Substitutions in a nanobody against a DUF4115 domain-containing protein

The surface this nanobody covers is made mostly of beta strands, edged by loops and rich in threonine, proline and glycine, with a phenylalanine among them. It belongs to a DUF4115 domain-containing protein from a Planctomycetota bacterium, and the sequence used may be just one domain. Every structure and binding effect described here is computed rather than measured.

Target sequence: MTPSLDPPIRAPSTVMEGGTLVVETAAGVKEVTIAIPGGGTRRVRVSNGRAEFLLPPGVRGGTPIFVGDGTKPVPFTTTVMVVGSP

Starting nanobody: QVQLVESGGGLVQTGGSLRLSCAASGRTSSIQVVGWFRQAPGKEREFVSSINWSSGITFYANSVKGRFTISRDNAKNTVYLQMNSLKAEDTAVYYCAAFSLYYYSSSWGGYAAYWGQGTQVTVSS

This is the structural model for those sequences.
């Protein structure tokens, strides 16, 4: 049996427009980078293995958000899709 | 730095099918997600479907699930939208978008969105 790889960050596959994205992190990750459409990248502090980011106005359903763990030269990156209200 | 060209739009009868193409060129290695959006007159642009460039994971708007299929041609940097069982409500200008992420060895990454000029789809009864 092959052991599973634990990523340095975990994020949900989707987040609602106007919602809060919650990113969980491995020990030792102090900050996550969040790339949003029209707003560039943001750095969000990790507290107790979590980083929380409230989506700004104008981030519409159907667009991706990218979340990175900040490692260099190539950060671990995962994608979160923004979804509109039902 | 990324150019997108849509093609395949046209006039089709209700119940018909159409395949849209989105050919990407330029700095295509930066592309993370390609999506289709549509805009009918007097309405806001709405999401239709997307595909993650590397993983192939897809998303669909509820209004098109089961009727539309997004796919990617590995060899041609091209994304397709197969549209089946078309309805009058599908009439719109369809836009392809590429969402690119850049990484630098000494700095944080950048994020850019690139849009095509759109292709008209008209579904007549």
């Amino acid at each position: 049996m092959t052991p599973s790889l634990d990523p340095p960050i975990r994020a949900p596959s989707t987040v609602m427009e106007g919602g809060t994205l919650v990113v969980e992190t491995a020990a030792g990750v102090k900050e996550v980078t969040i790339a949003i459409p029209g707003g560039g990248t943001r750095r969000v502090r990790v507290s107790n293995g979590r980083a929380e980011f409230l989506l700004p106005p104008g981030v519409r359903g159907g667009t991706p958000i990218f979340v990175g763990d900040g490692t260099k030269p190539v950060p671990f990156t995962t994608t979160v899709m923004v979804v509109g209200s039902p | 730095q990324v150019q997108l060209v849509e093609s395949g739009g046209g006039l089709v009868q209700t119940g018909g099918s159409l395949r849209l193409s989105c050919a990407a060129s330029g700095r295509t290695s930066s592309i993370q997600v390609v999506g289709w959006f549509r805009q009918a007159p007097g309405k806001e642009r709405e999401f239709v479907s997307s595909i993650n460039w590397s993983s192939g994971i897809t998303f669909y708007a509820n209004s098109v699930k089961g009727r539309f299929t997004i796919s990617r041609d590995n060899a041609k940097n091209t994304v397709y939208l197969q549209m089946n069982s078309l309805k009058a409500e599908d009439t719109a200008v369809y836009y392809c978008a590429a969402f690119s992420l850049y990484y630098y060895s000494s700095s944080w990454g950048g994020y850019a969105a690139y849009w095509g000029q759109g292709t008209q789809v008209t579904v007549s009864s």

Numbering is sequential along each chain rather than by an antibody scheme, and residues belong to the nanobody unless marked as the target's. Each step is compared with the parent, meaning the best design so far.

The first step is Y111->I in CDR3. The tyrosine lies against target A35, I36, P37 and F66 and hydrogen-bonds to the backbone of target P64. Computed binding goes down sharply, and no reliable bound arrangement emerges. Isoleucine branches close to the backbone, a shape that may fit poorly here. The starting design remains the parent.

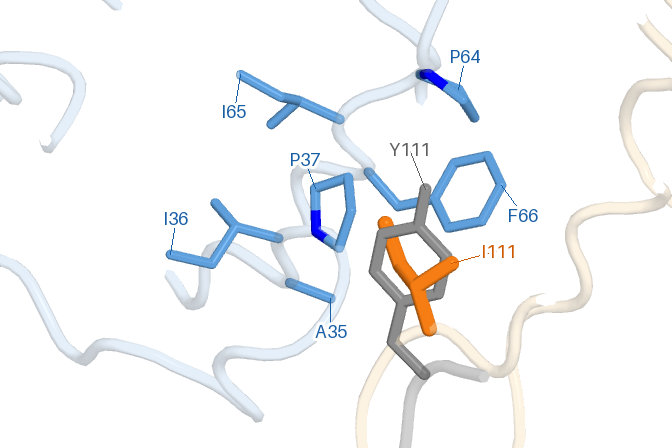
Y111->I near target A35, I36, P37 and F66, with the old side chain gray, the new one orange and target residues blue. Each close-up shows one of several predicted models, with close polar atoms joined by dashes; the text follows the consensus of the predictions, so the two can differ.

Next, F99->H and Y103->W are made together in CDR3. F99 rests on target T63 and P64, while Y103 meets target P75 and hydrogen-bonds to target T77. The pair sends computed binding far down, leaving the docking uncertain. A polar histidine may suit the proline poorly, or tryptophan may be too large; the effects cannot be separated.

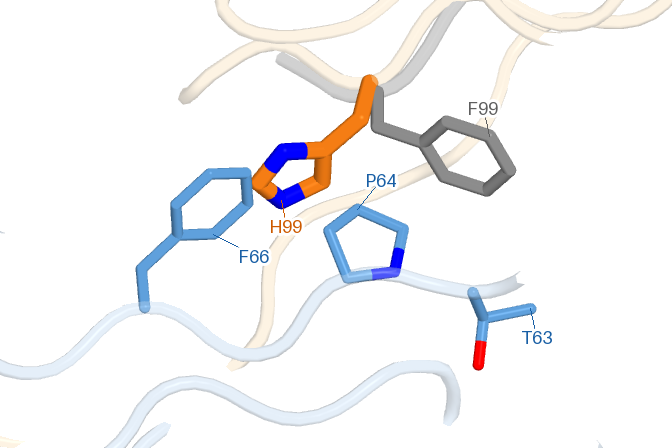
F99->H overlaid on the parent's pose, beside target T63, P64 and F66.

F99->H is then paired with Y104->I, changing the ring on target T63 and P64 and a CDR3 tyrosine that only grazes target P73. Again computed binding falls steeply, with no dependable placement. Suspicion falls on the shared histidine, although it has not been tried alone.

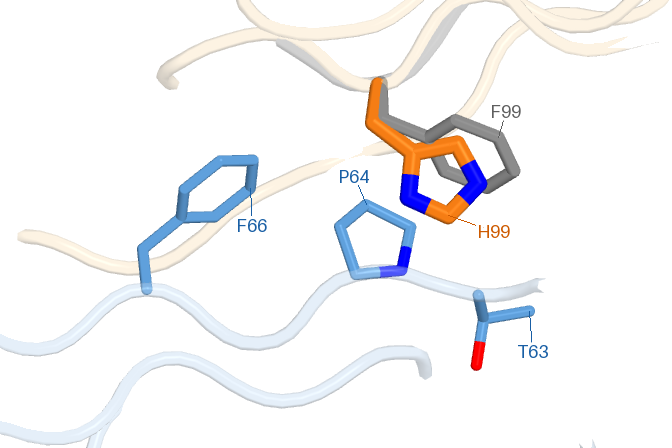
F99->H from this pair, superimposed on the parent's pose near target T63, P64 and F66.

In CDR2, N52->S shortens a residue that just reaches target T79. Computed binding goes down a long way. Serine makes no lasting contact, while W108 in CDR3 gains one with target T77. Serine may be too small for the space, but the contacts do not explain so large a loss.

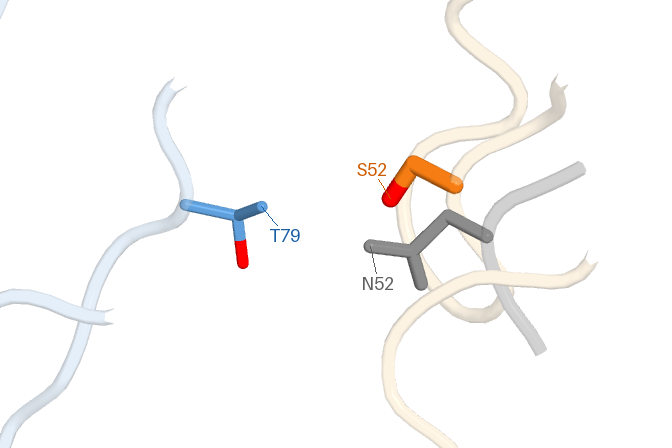
N52->S beside target T79.

The following step combines S50->A, F99->T and Y103->G. S50 in CDR2 brushes target M81, F99 covers target T63 and P64, and Y103 engages target P75 and T77. The result is a large drop in computed binding and no trustworthy model of the complex. Removing two aromatic rings probably strips away too much packing surface.

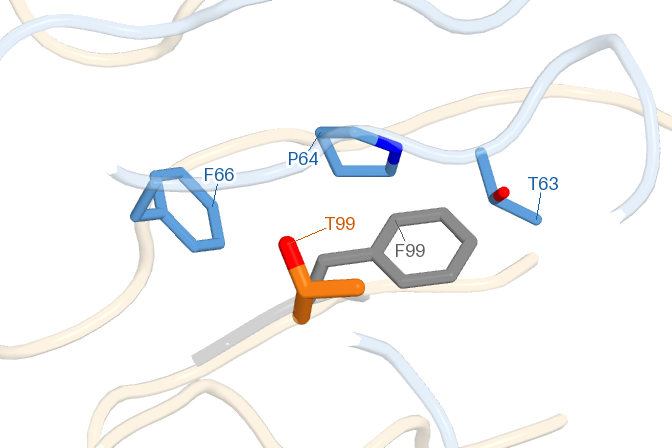
F99->T laid onto the parent's pose, with target T63, P64 and F66.

V33->I enlarges a CDR1 residue seated on target P64 and F66, and S105->M replaces a CDR3 serine that skims target K72. Computed binding goes down. Isoleucine keeps valine's partners and adds target T79, methionine finds no stable partner, and W108 leaves target T41. The extra carbon at position 33 may crowd an already snug site.

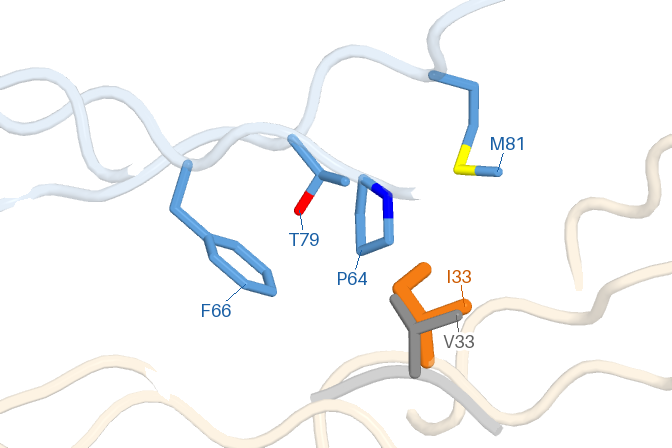
V33->I among target P64, F66, T79 and M81.

Y104->S and S105->G trim neighbors in glancing contact with target P73 and K72, respectively. Computed binding is essentially unchanged, so the parent stays. S104 has no persistent contact, G105 grazes target P73, and W108 gains target I34, F66 and V67. Neither original side chain appears to contribute much.

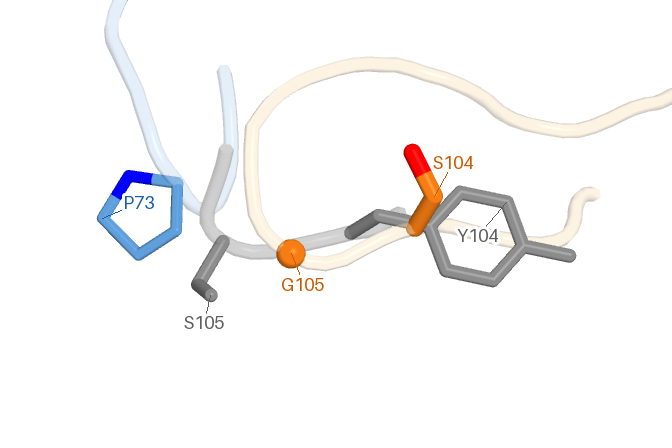
Y104->S and S105->G near target P73.

V33->W, S50->I and F99->I come next. V33 sits on target P64 and F66, S50 lightly meets target M81, and F99 lies over target T63 and P64. Computed binding plunges, and the nanobody cannot be placed with confidence. Added bulk and a lost flat ring plausibly spoil the fit around the target proline, though no single substitution can be blamed.

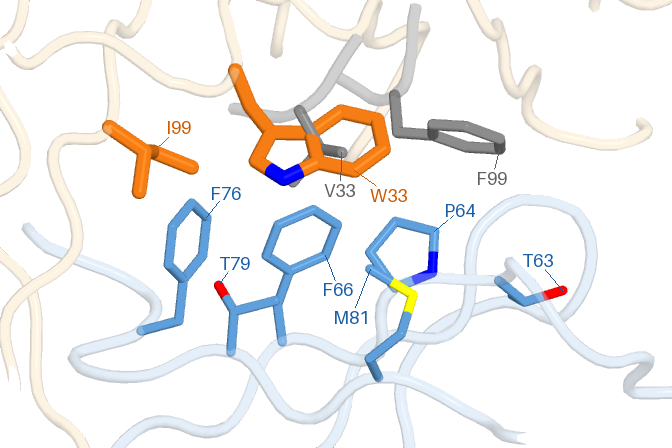
V33->W and F99->I around target T63, P64, F66 and M81.

F59->W changes a CDR2 ring lying on target T14 and M81, while S106->N changes a CDR3 residue at the fringe of target K72. Computed binding goes up, and both substitutions enter the parent. W59 lies against target T79 and M81 and hydrogen-bonds to target S13, including its backbone; N106 still only brushes target K72. Tryptophan offers a broader ring and an NH donor, which may explain the gain, but it is not isolated here.

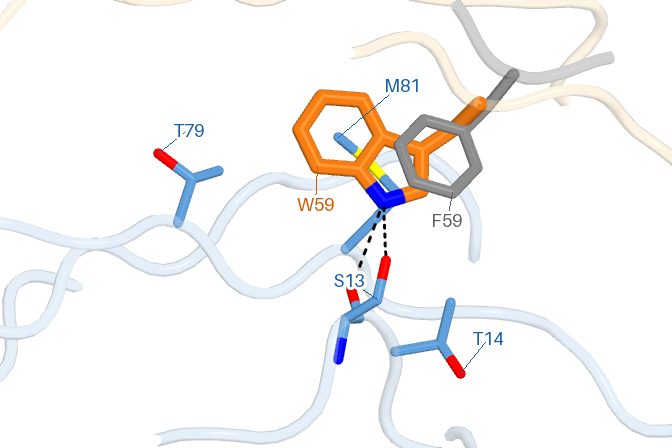
F59->W with target S13, T14, T79 and M81.

Y111->A removes the ring that, in this parent, touches target A35, I36, P37, P64 and F66 and hydrogen-bonds to the backbone of target P64. Computed binding rises, and alanine is carried forward. It retains target A35, P37 and F66, and F99 now reaches target P37, although N52 loses a hydrogen bond to target T79. A methyl group may let the loop settle closer than tyrosine or branched isoleucine allows.

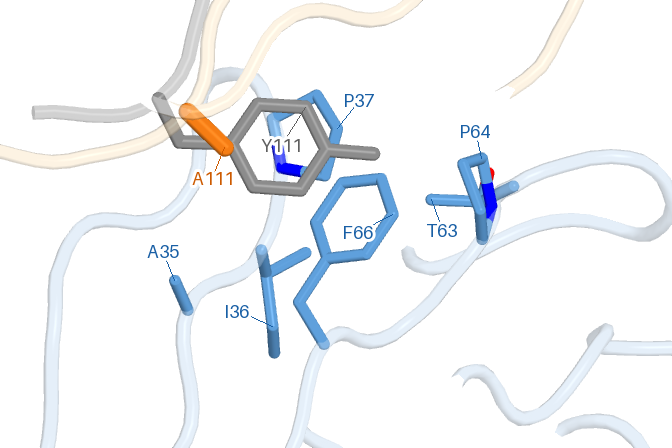
Y111->A beside target A35, I36, P37, P64 and F66.

Another step makes I57->T, W59->F and W108->Y. I57 in CDR2 has no regular partner, W59 engages target S13, T79 and M81, and W108 now spreads over target T33, A35, F66, V67, G68, P75 and T77. Computed binding holds about level, and the parent is retained. T57 stays free, F59 returns to target T14 and M81, and Y108 shifts to target T41 and R43. Framework residue F47 loses target G61, but Y103 gains target V74 and A111 forms a backbone hydrogen bond with target G38, so gains may offset losses.

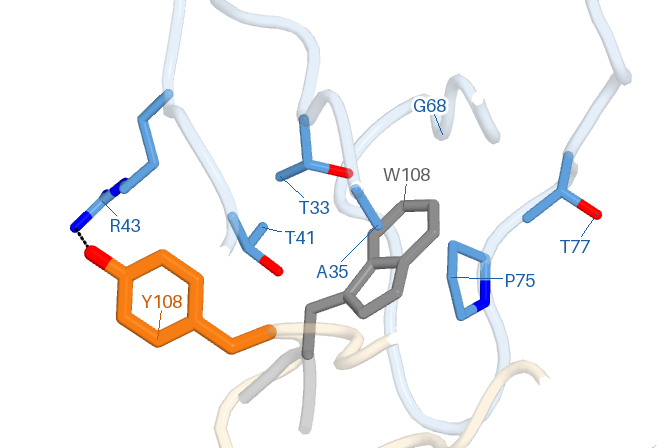
W108->Y with target T33, A35, T41, R43 and T77.

On its own, V33->L lengthens the side chain resting on target P64 and F66. This takes computed binding down. Leucine keeps target P64 but trades target F66 for M81, suggesting that compact valine fits this spot better.

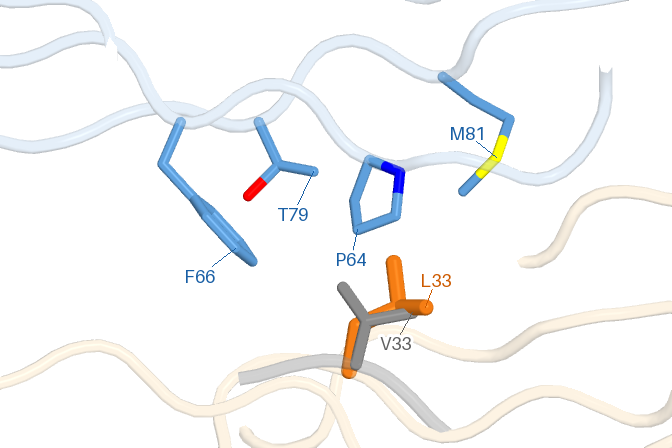
V33->L among target P64, F66, T79 and M81.

V33->I returns alongside N106->Y, with the valine on target P64 and F66 and the asparagine now against target K72. Computed binding declines. Isoleucine again adds target T79, and tyrosine stays on target K72. The repeated result hints that extra reach at position 33 comes at the cost of fit.

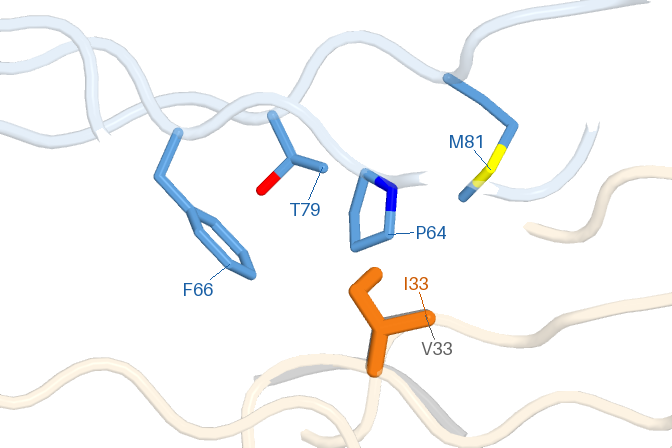
V33->I facing target P64, F66, T79 and M81.

Q32->A, N106->G and W108->F each shrink a side chain. Q32 in CDR1 touches target F66, N106 touches target K72, and W108 covers the patch around target A35, F66 and T77. Computed binding goes up, and all three pass into the parent. A32 keeps target F66, G106 makes a backbone-to-backbone hydrogen bond with target P73, and F108 lies across target T33, I34, A35, F66, V67, G68 and T77. Y103 gains target V74 and A111 bonds to the backbone of target G38, while F99 loses target F66 and A111 loses target A35. Together, the smaller residues may let the two backbones approach.

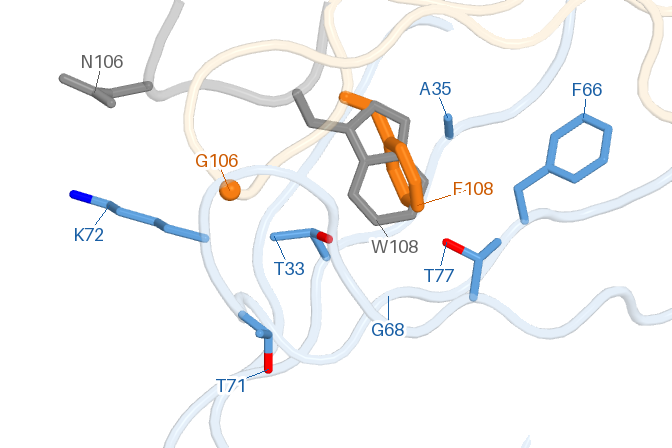
W108->F and N106->G near target T33, A35, F66, K72 and T77.

V33->L is now combined with Y103->F, which takes the hydroxyl off a ring touching target V74 and P75; the valine still sits on target P64 and F66. Computed binding moves down. L33 keeps both partners, but F103 holds only target P75. F99 and L101 gain packing, yet the salt bridge from framework E44 to target R60 disappears, as do a W59 hydrogen bond to target S13 and the F47 contact with target G61. Such scattered changes suggest that the whole nanobody shifts.

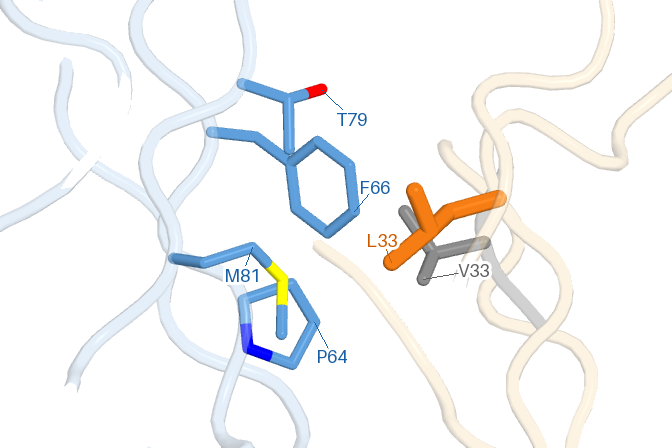
V33->L next to target P64, F66, T79 and M81.

F99->L, G106->S and A111->V all alter CDR3. F99 meets target P37 and P64, G106 bonds to target P73, and A111 touches target P37 and F66 while bonding to target G38. There is a steep fall in computed binding, with no convincing docked structure. Losing the ring, restricting the glycine backbone and branching position 111 could each contribute.

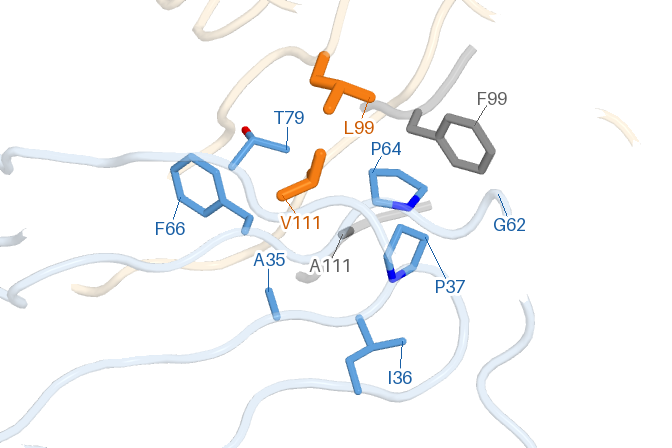
A111->V and F99->L near target A35, P37, P64 and F66.

L101->F puts a ring in place of a CDR3 leucine that leans on target F66. Computed binding goes down. F101 keeps that contact and adds target T77, and A111 regains target A35, but the backbone bonds from G106 to target P73 and from A111 to target G38 vanish. The larger side chain may prop the loop away from the surface.

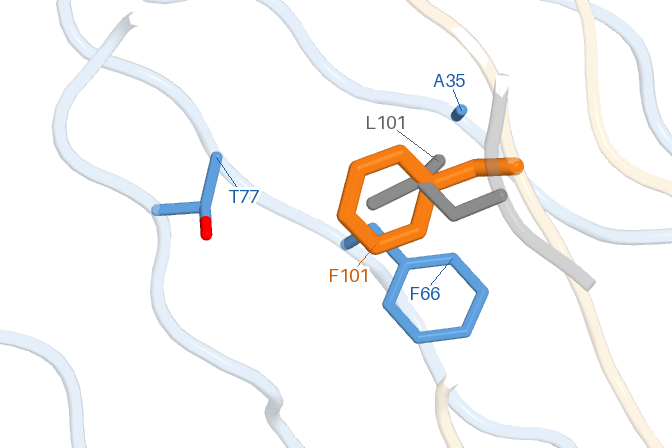
L101->F with target A35, F66 and T77.

F99->I alone replaces the ring against target P37 and P64. Computed binding drops sharply, and the complex has no reliable geometry. Since isoleucine is also hydrophobic, the position probably needs the flat aromatic face, which stacks well against proline rings.

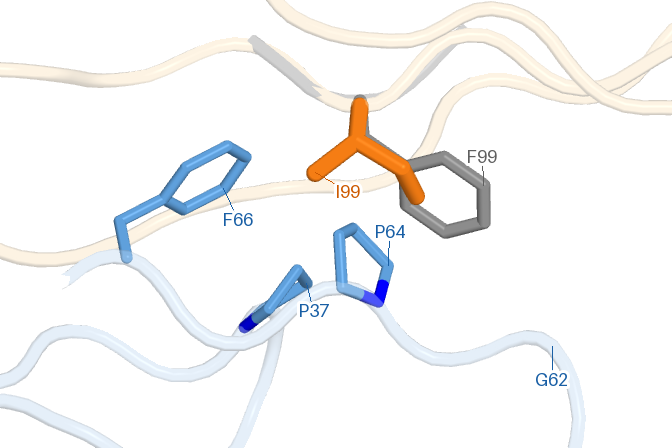
F99->I overlaid on the parent's pose, with target P37, G62, P64 and F66.

N52->L swaps an asparagine, hydrogen-bonded to target T79 in this parent, for a nonpolar residue of similar size. Computed binding stays about the same, and the substitution is not kept. Leucine rests against target T79, so packing may stand in for the bond. Given the earlier serine result, size seems to matter more here than polarity.

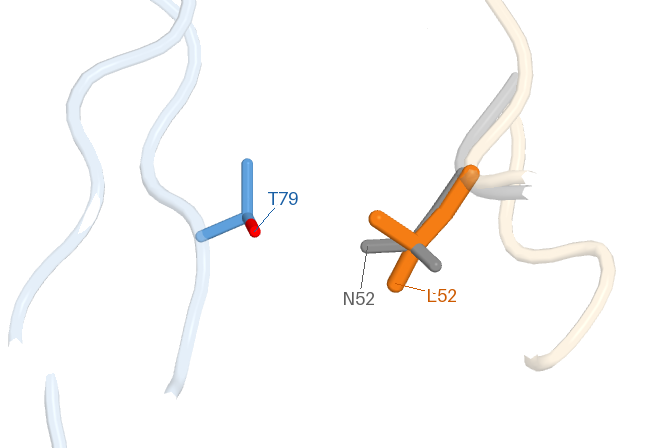
N52->L beside target T79.

The best design overall carries Q32->A, F59->W, S106->G, W108->F and Y111->A. Its computed binding is far above that of the start, and its interface is predicted with confidence.

Final nanobody: QVQLVESGGGLVQTGGSLRLSCAASGRTSSIAVVGWFRQAPGKEREFVSSINWSSGITWYANSVKGRFTISRDNAKNTVYLQMNSLKAEDTAVYYCAAFSLYYYSGSFGGAAAYWGQGTQVTVSS

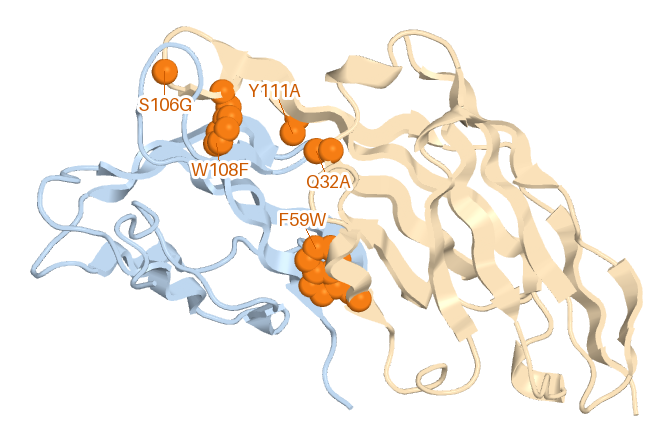
The whole final complex, with the target pale blue, the nanobody pale orange and side chains that differ from the start as orange spheres.

The predictions favor a binder that fits closely around target P37, P64 and F66. That means phenylalanine at position 99 against the prolines, compact valine at 33, leucine at 101 and small alanine at 111. Alanine at 32, glycine at 106 and phenylalanine at 108 are favored as a group, in a design whose CDR3 backbone hydrogen-bonds to target G38 and P73.

Around this center, the modelled interface uses Y103 on target V74 and P75, a medium-sized residue at 52 against target T79, and an aromatic ring at 59 on target M81, where tryptophan also bonds to target S13. Framework F37 and F47 cover target G62, and E44 pairs with target R60, though these three were never varied. Positions 57, 104 and 105 appear more forgiving.

The predictions argue against replacing the ring at 99, enlarging 33 or 101, placing a beta-branched residue at 111, or shortening 52 to serine. On this surface, added bulk often brings new contacts while lowering computed binding, so a close fit is the better guide.